# Minibinder variants against a clostridial single-stranded DNA-binding protein

The target is single-stranded DNA-binding protein from Clostridia.

Target sequence: MNKVILMGRLTKDPELRYTNVNNIPVCRFTLAVDRRFQRQGEERQADFIPIVAWDKLAEFCSKYFIKGQQVAVTGRLQLRTWDDNEGKRHYVTEVIAEEAYFADSKRESGTDNISDNYVAENDDSDSDIDDELPF

Starting binder: GPEDSVEQKGNKTIIYLTKDGKPVVVELDKLFKDVVAFPDEDYDDVLVIFALDKDNNPYVYIVYV

Computed backbone of the complex, before any changes:
Amino acid sequence: MNKVILMGRLTKDPELRYTNVNNIPVCRFTLAVDRRFQRQGEERQADFIPIVAWDKLAEFCSKYFIKGQQVAVTGRLQLRTWDDNEGKRHYVTEVIAEEAYFADSKRESGTDNISDNYVAENDDSDSDIDDELPF
Amino acid sequence: GPEDSVEQKGNKTIIYLTKDGKPVVVELDKLFKDVVAFPDEDYDDVLVIFALDKDNNPYVYIVYV
């Protein structure tokens, strides 16, 4: 079983390209996923997860996702290795997306949920109260 | 890009690309029915290549150019 569930913010706008023969859409973007359990006074840490989407999901992500938007992605993990011209080995982790969702107040309905947005003095999360108040 | 092309030769896939106005040729040691190349976000001389085999299984290659 290989399943990944991520929620994070896009670091840049998605890049959409089409395959050379069958014109299949392929979309790449990177999610910044905050580490949830940070102690007060520590530097904020995030994991940067490369995402690839194919076909209709690629077109959806490229059309609706933008830099800084919070989204949720499900998919499978794929590991790659490559050697640079100095012989140094690099390990690259990539998620092949299977599902993608808005995870902020800017969902498909076009306008934010006013209560969610204005309650978001708690860091733009409608249910993340116990981790942000270390009391 | 739209001017890229792909050729199957023997059991290999040859990809003809343009990078910074210069032709680049990438050879993959497997037959693929389709490919697409992206620039790497961190390294200017690296490409990330997504490929599909005859059964639509996705592959990723990271290539120094």

All structures and outcomes here are computed predictions, not laboratory measurements.

## Step 1

What do F50Y, V60S and Y64R do to the starting binder?

Result: The variant ranks far better and becomes the incumbent, the design that each step mutates until another outranks it. Tyr50 keeps phenylalanine's packing against target Arg28, Val52 and Trp54 and adds hydrogen bonds to Arg28 and Glu94. Ser60 trades valine's packing for hydrogen bonds to target Gln78, Arg80 and Glu94, while Arg64 reaches target Asp84 as well as Asn85. Hydroxyls plausibly suit this charged patch, though no mutation is tested alone.

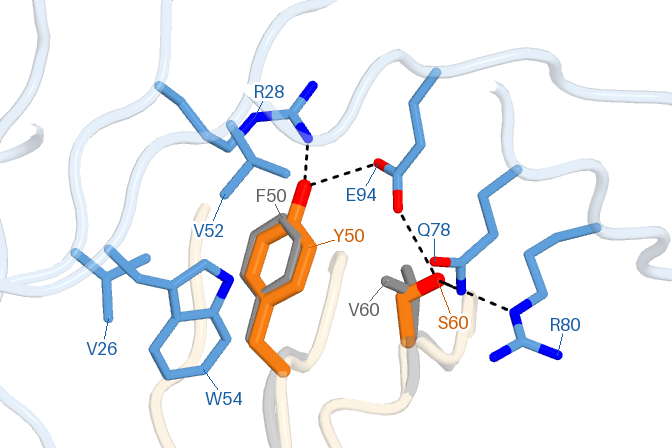
F50Y and V60S near target Arg28, Arg80 and Glu94, with old side chains gray, new ones orange and target residues blue. In every panel, a dashed line is a polar contact in that particular model; the description keeps to bonds found in a majority of the models.

## Step 2

How do G1P, D4N and Y43F fare?

Result: They score below the incumbent. Asn4 gains a backbone hydrogen bond with target Asn20, but Pro1 makes no lasting contact and Phe43 loses tyrosine's packing against target Trp82, which may be the cost.

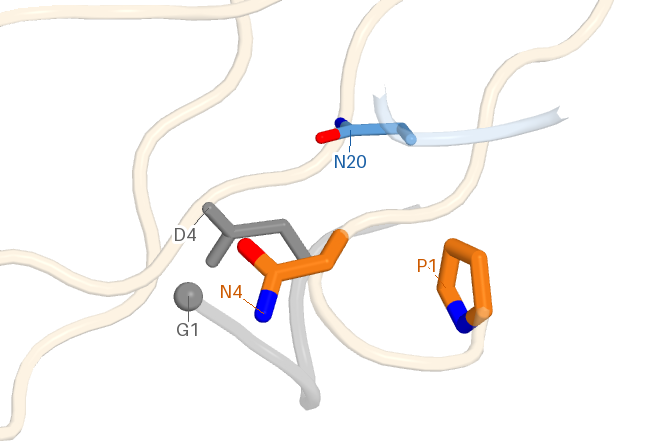
D4N and G1P near target Asn20.

## Step 3

What comes of F38Y, V46I and Y50H?

Result: The design ranks far worse. His50 lacks tyrosine's hydrogen bonds to target Arg28 and Glu94, Tyr38 keeps only target Arg17 of phenylalanine's partners, and Ile46 loses target Trp82. Contact thins at every mutated site, so the blame may be shared.

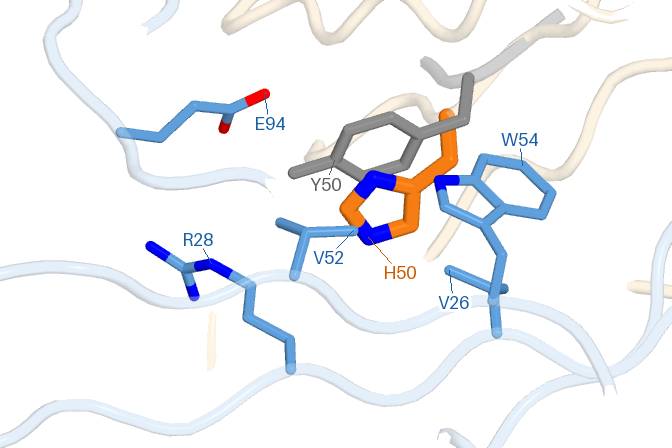
Y50H near target Arg28, Trp54 and Glu94.

## Step 4

Do V35N, Y50E and P58F help or hurt?

Result: They are expected to hurt greatly. The model cannot place this binder reliably, so its contacts are unknown. Tyr50 and Pro58 both lie against target Trp54 in the incumbent, and changing both may disturb that patch.

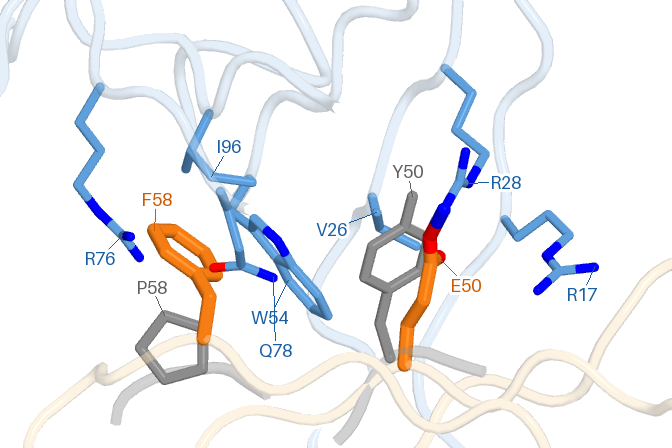
Y50E and P58F with target Arg28, Trp54 and Ile96.

## Step 5

What about D34L, P58Q, S60W and R64N?

Result: This variant scores far below the incumbent, with no dependable binding geometry. Leucine cannot supply Asp34's hydrogen bonds to target Thr19 through Asn22, and tryptophan may be too bulky for Ser60's polar site.

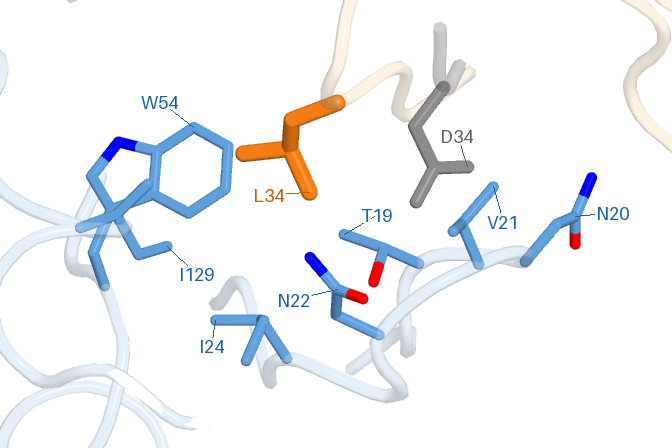
D34L with target Thr19, Val21 and Asn22.

## Step 6

How do D4N, V6L, Y50E and Y59I compare?

Result: They rank about level with the incumbent, which stays. Glu50 still packs against target Val52 and Trp54, and its salt bridge to Arg28 may offset the like charge of nearby target Glu94. Asn4 and Leu6 lose touch with target Asn20, while Ile59 settles against target Arg80.

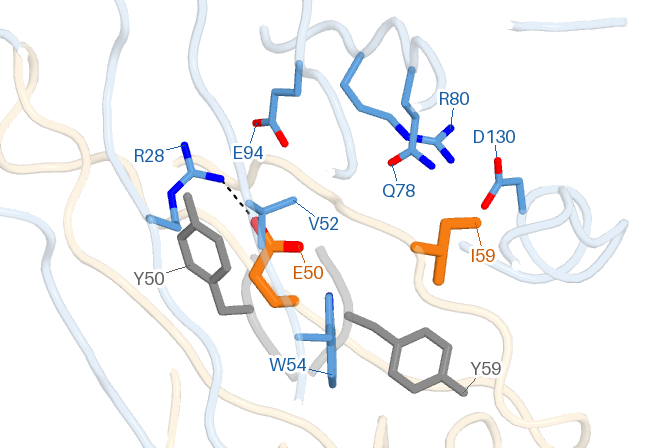
Y50E and Y59I near target Arg28, Arg80 and Glu94, with the old binder overlaid on the new pose.

## Step 7

What follows from V35R, F38N, E41Y and S60N?

Result: Binding is far less likely, by the model, and the placement is uncertain. Possible causes include removing the Phe38 ring from target Arg17 and Arg28, and disturbing the hydrogen bonds of binder Glu41 and Ser60.

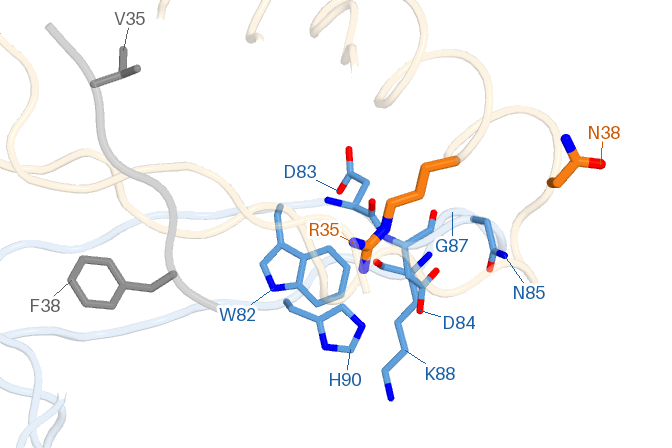
V35R and F38N overlaid on the earlier design's pose, with target Trp82, Asp84 and His90.

## Step 8

Where do Y50I, S60A and I62M land?

Result: They rank far worse, and no reliable complex emerges. Ile50 and Ala60 lack the hydroxyls that bond to target Glu94, a plausible cost. Met62 also replaces the isoleucine resting on target Trp82 and Val92.

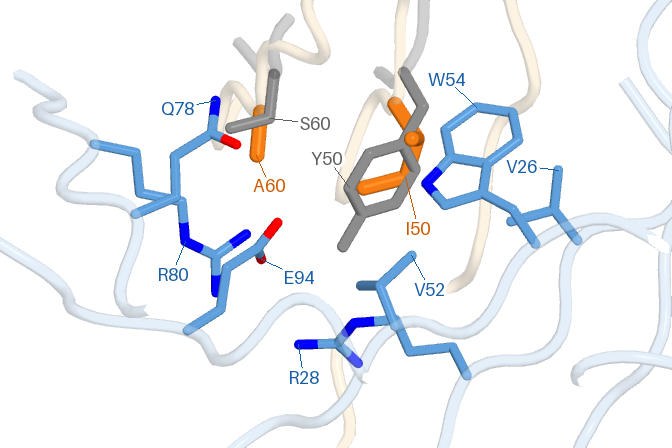
Y50I and S60A with target Arg28, Arg80 and Glu94.

## Step 9

What is the effect of P39R, Y50I and L52I?

Result: The trio is expected to hurt badly. Ile50 retains only target Trp54, losing Arg28, Val52 and Glu94, perhaps for lack of reach and polarity. Ile52 meets that tryptophan as leucine does, and Arg39 finds no stable partner.

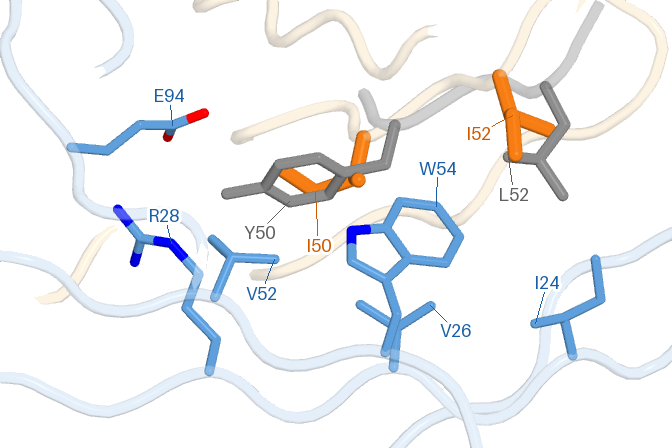
Y50I and L52I near target Arg28, Val52 and Trp54.

## Step 10

How does the binder respond to Y43A, Y50L and I62R?

Result: It ranks worse. Leu50 preserves most of tyrosine's packing but cannot hydrogen-bond to target Arg28 or Glu94. Ala43 no longer reaches target Trp82, although Arg62 keeps isoleucine's partners.

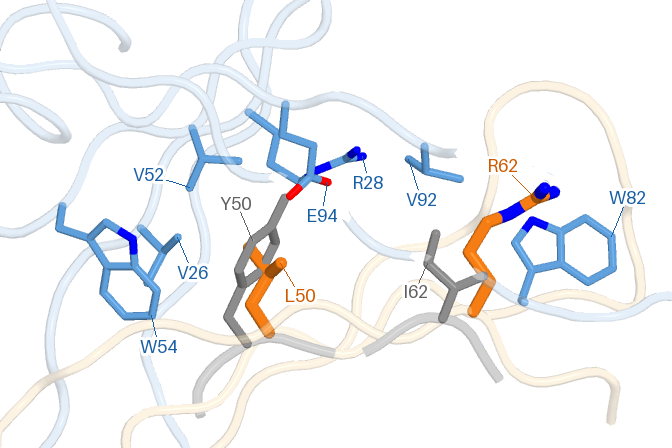
Y50L and I62R near target Arg28, Trp82 and Glu94.

## Step 11

What happens with D4E, F38I and L52P?

Result: The model finds this design less likely to bind. Ile38 touches target Arg17 and Arg28 but loses Glu15 and Val26, suggesting that a ring covers this surface better. Binder Ala37 also loses its backbone bond to target Arg17. Pro52 stays on target Trp54, and Glu4 has no regular partner.

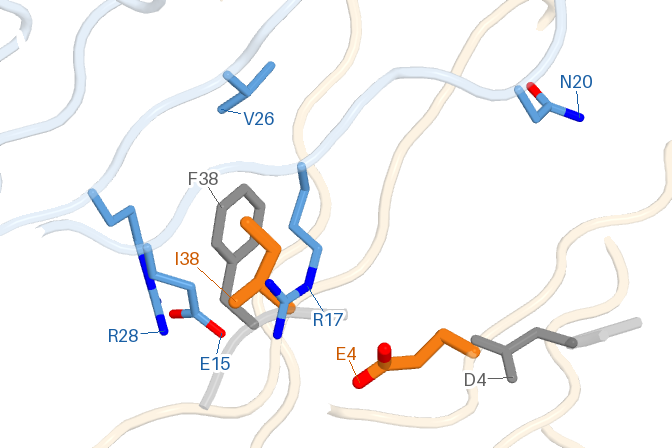
F38I and D4E near target Arg17, Asn20 and Arg28.

## Step 12

Where do D4Q, V35N and F38Y rank?

Result: They score above the incumbent and are carried forward. The amides of Gln4 and Asn35 add hydrogen bonds to target Asn20. Tyr38 keeps the ring's packing, unlike in step 3, and bonds to the target backbone at Glu15, Arg17 and Val26. Together these gains may outweigh the loss of binder Tyr50's hydrogen bonds.

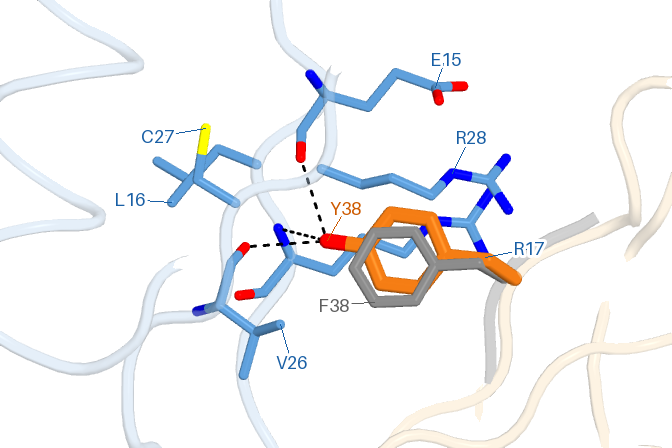
F38Y near target Glu15, Arg17 and Val26.

## Step 13

Do E41L, V46L and Y59W change the ranking?

Result: The variant ranks far worse. Leu41 escapes the like charge of target Glu15 and packs against Arg28 and Pro50, but gives up a hydrogen bond to target Thr30. Leu46 and Trp59 keep their predecessors' contacts. These shifts do not clearly explain so large a drop.

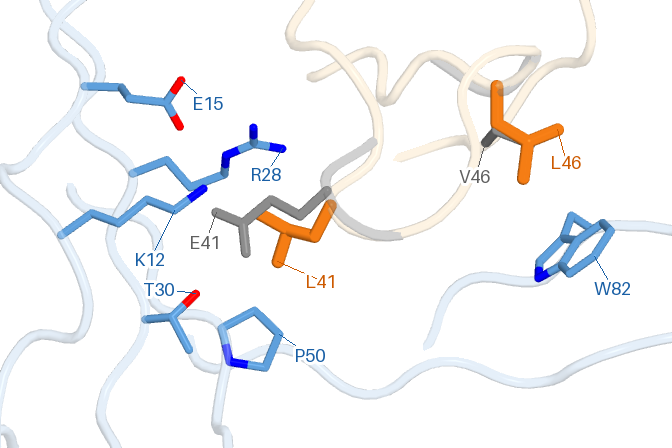
E41L and V46L near target Arg28, Thr30 and Trp82.

## Step 14

What do D34H, Y38F, P39W and Y59D bring?

Result: They score far below the incumbent. Of aspartate's hydrogen bonds, His34 keeps only that to the backbone of target Val21. Phe38 loses tyrosine's bonds, and Trp39 loses proline's backbone bond to target Arg28. A new salt bridge from Asp59 to target Arg80 apparently cannot compensate.

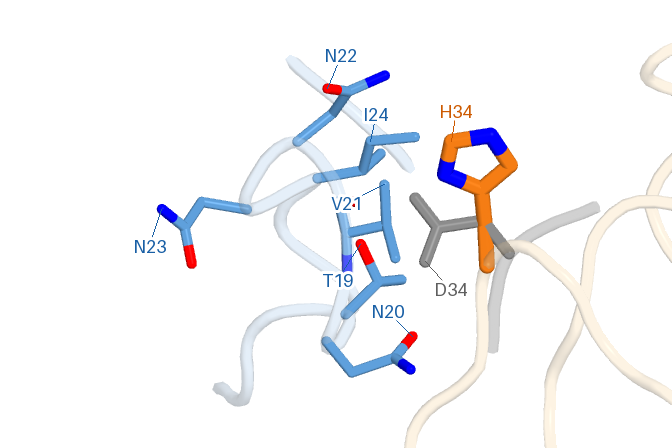
D34H near target Thr19, Val21 and Asn22.

## Step 15

How do Y38F, P58K and S60A perform?

Result: They are expected to hurt severely, leaving no trustworthy pose. Phe38 works in earlier incumbents, so suspicion falls more on removing Pro58 from target Trp54 and the Ser60 hydroxyl from target Glu94.

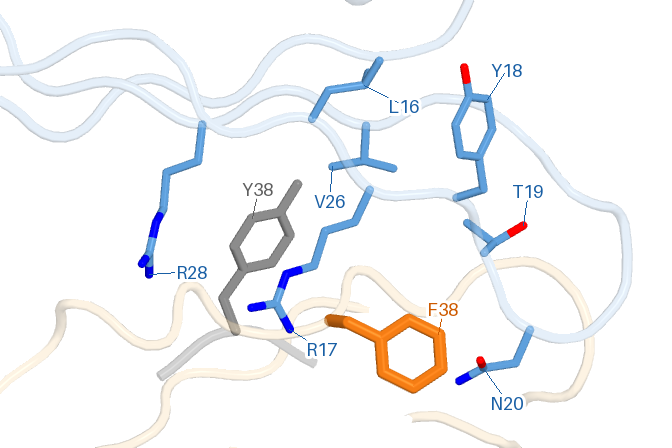
Y38F overlaid on the earlier design's pose, with target Arg17, Val26 and Arg28.

## Step 16

And N35A, D42E, L52K and I62T?

Result: The combination ranks worse, despite a salt bridge from Lys52 to target Asp55 and a hydrogen bond from Thr62 to target Arg80. Possible costs are Ala35's missing side-chain bond to target Asn20 and Thr62's reduced packing. Glu42, like the aspartate it replaces, stays unengaged.

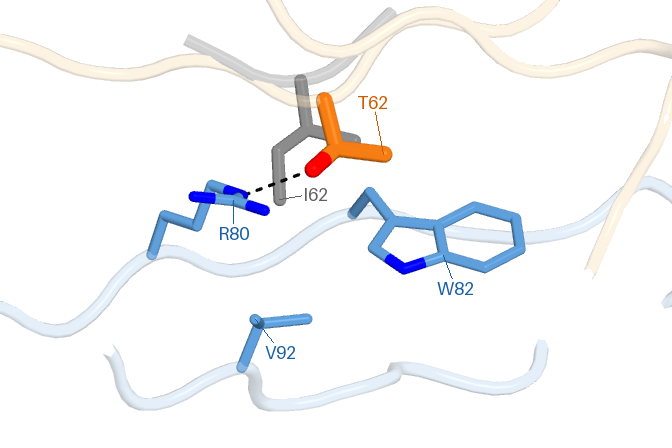
I62T near target Arg80, Trp82 and Val92.

## Step 17

What comes of E3I, N35V, Y38F and I62S?

Result: This design is more likely to bind, by the model, and becomes the incumbent. Ile3 adds packing against target Asn20, Ser62 trades some packing for a hydrogen bond to target Arg80, and binder Tyr50 regains its bond to target Glu94. Val35 and Phe38 give up their predecessors' side-chain hydrogen bonds. Step 16 makes similar trades at positions 35 and 62, so contacts explain the gain only partly.

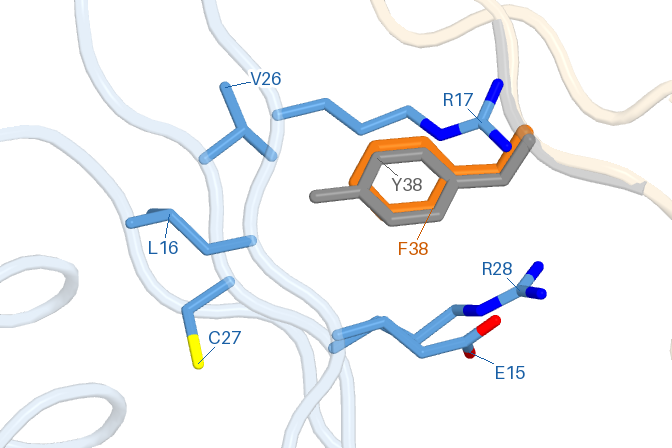
Y38F near target Glu15, Arg17 and Val26.

## Step 18

Do V35L, F38L and E41D help or hurt?

Result: They are expected to hurt. Leu38 loses target Glu15 and Val26, as isoleucine does in step 11, again suggesting a preference for a ring. Leu35 keeps the backbone bond to target Asn20, while Asp41 keeps a salt bridge to target Lys12 and adds one to Arg28.

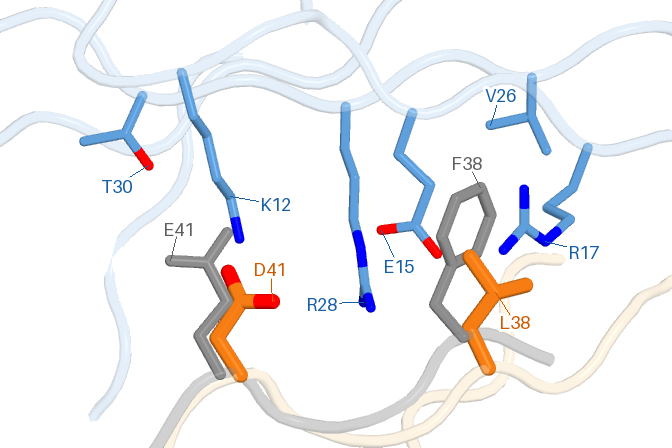
F38L and E41D near target Lys12, Glu15 and Arg28.

## Step 19

How do I3H, D34L and Y43W fare?

Result: They score below the incumbent. Leu34 packs against target Thr19, Val21 and Trp54 but loses all of aspartate's hydrogen bonds, the likeliest cost. His3 contacts target Tyr18 instead of Asn20, and Trp43 keeps tyrosine's partners, target Trp82 and His90.

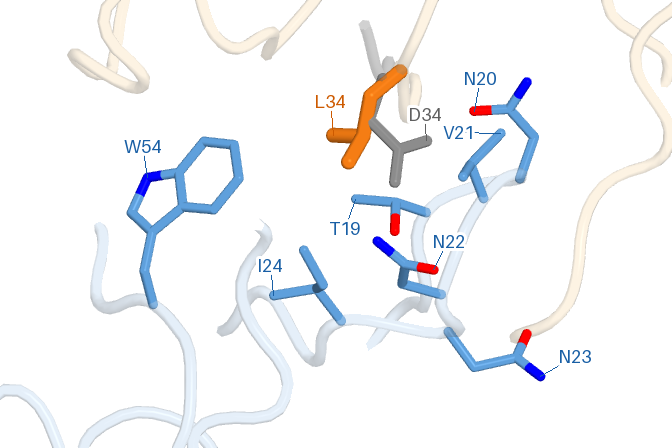
D34L near target Thr19, Val21 and Trp54.

## What does this target want from a binder?

The best design comes from step 17 and ranks far better than the start. It carries E3I, D4Q, F50Y, V60S, I62S and Y64R, and its predicted interface is confident.

Final binder: GPIQSVEQKGNKTIIYLTKDGKPVVVELDKLFKDVVAFPDEDYDDVLVIYALDKDNNPYSYSVRV

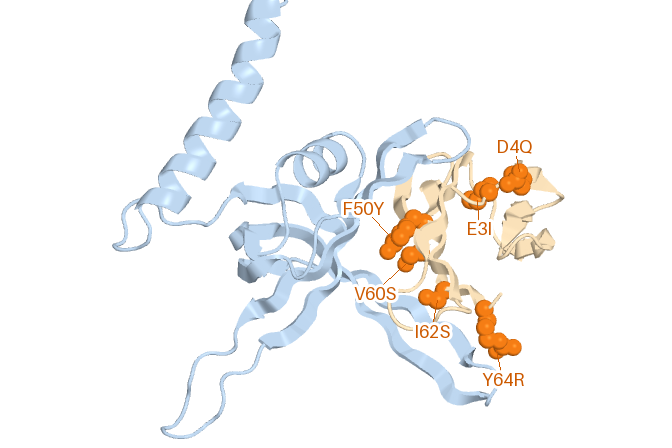
The final complex, with the target pale blue, the binder pale orange and side chains that differ from the start as orange spheres.

Because mutations come in groups, preferences at single positions are inferences. Along the binder's fourth strand, the predictions favor Asp34 for hydrogen bonds to target Thr19 through Asn22, backbone bonds from positions 35, 37 and 39, and an aromatic ring at 38 across target Glu15, Arg17, Val26 and Arg28.

At binder position 50 they favor packing against target Val52 and Trp54 combined with a polar tip that reaches Arg28 or Glu94. Tyrosine supplies both, and glutamate is tolerated in one combination. They also favor binder Pro58 against target Trp54, a small polar Ser60 beside target Arg80, and Tyr43 against target Trp82. Binder position 62 accepts isoleucine or serine.

The predictions disfavor leucine or histidine at binder position 34 and aliphatic side chains at 38 or 50. Replacing Pro58 or Ser60 looks especially risky, since every combination that does so leaves the model unable to place the binder reliably.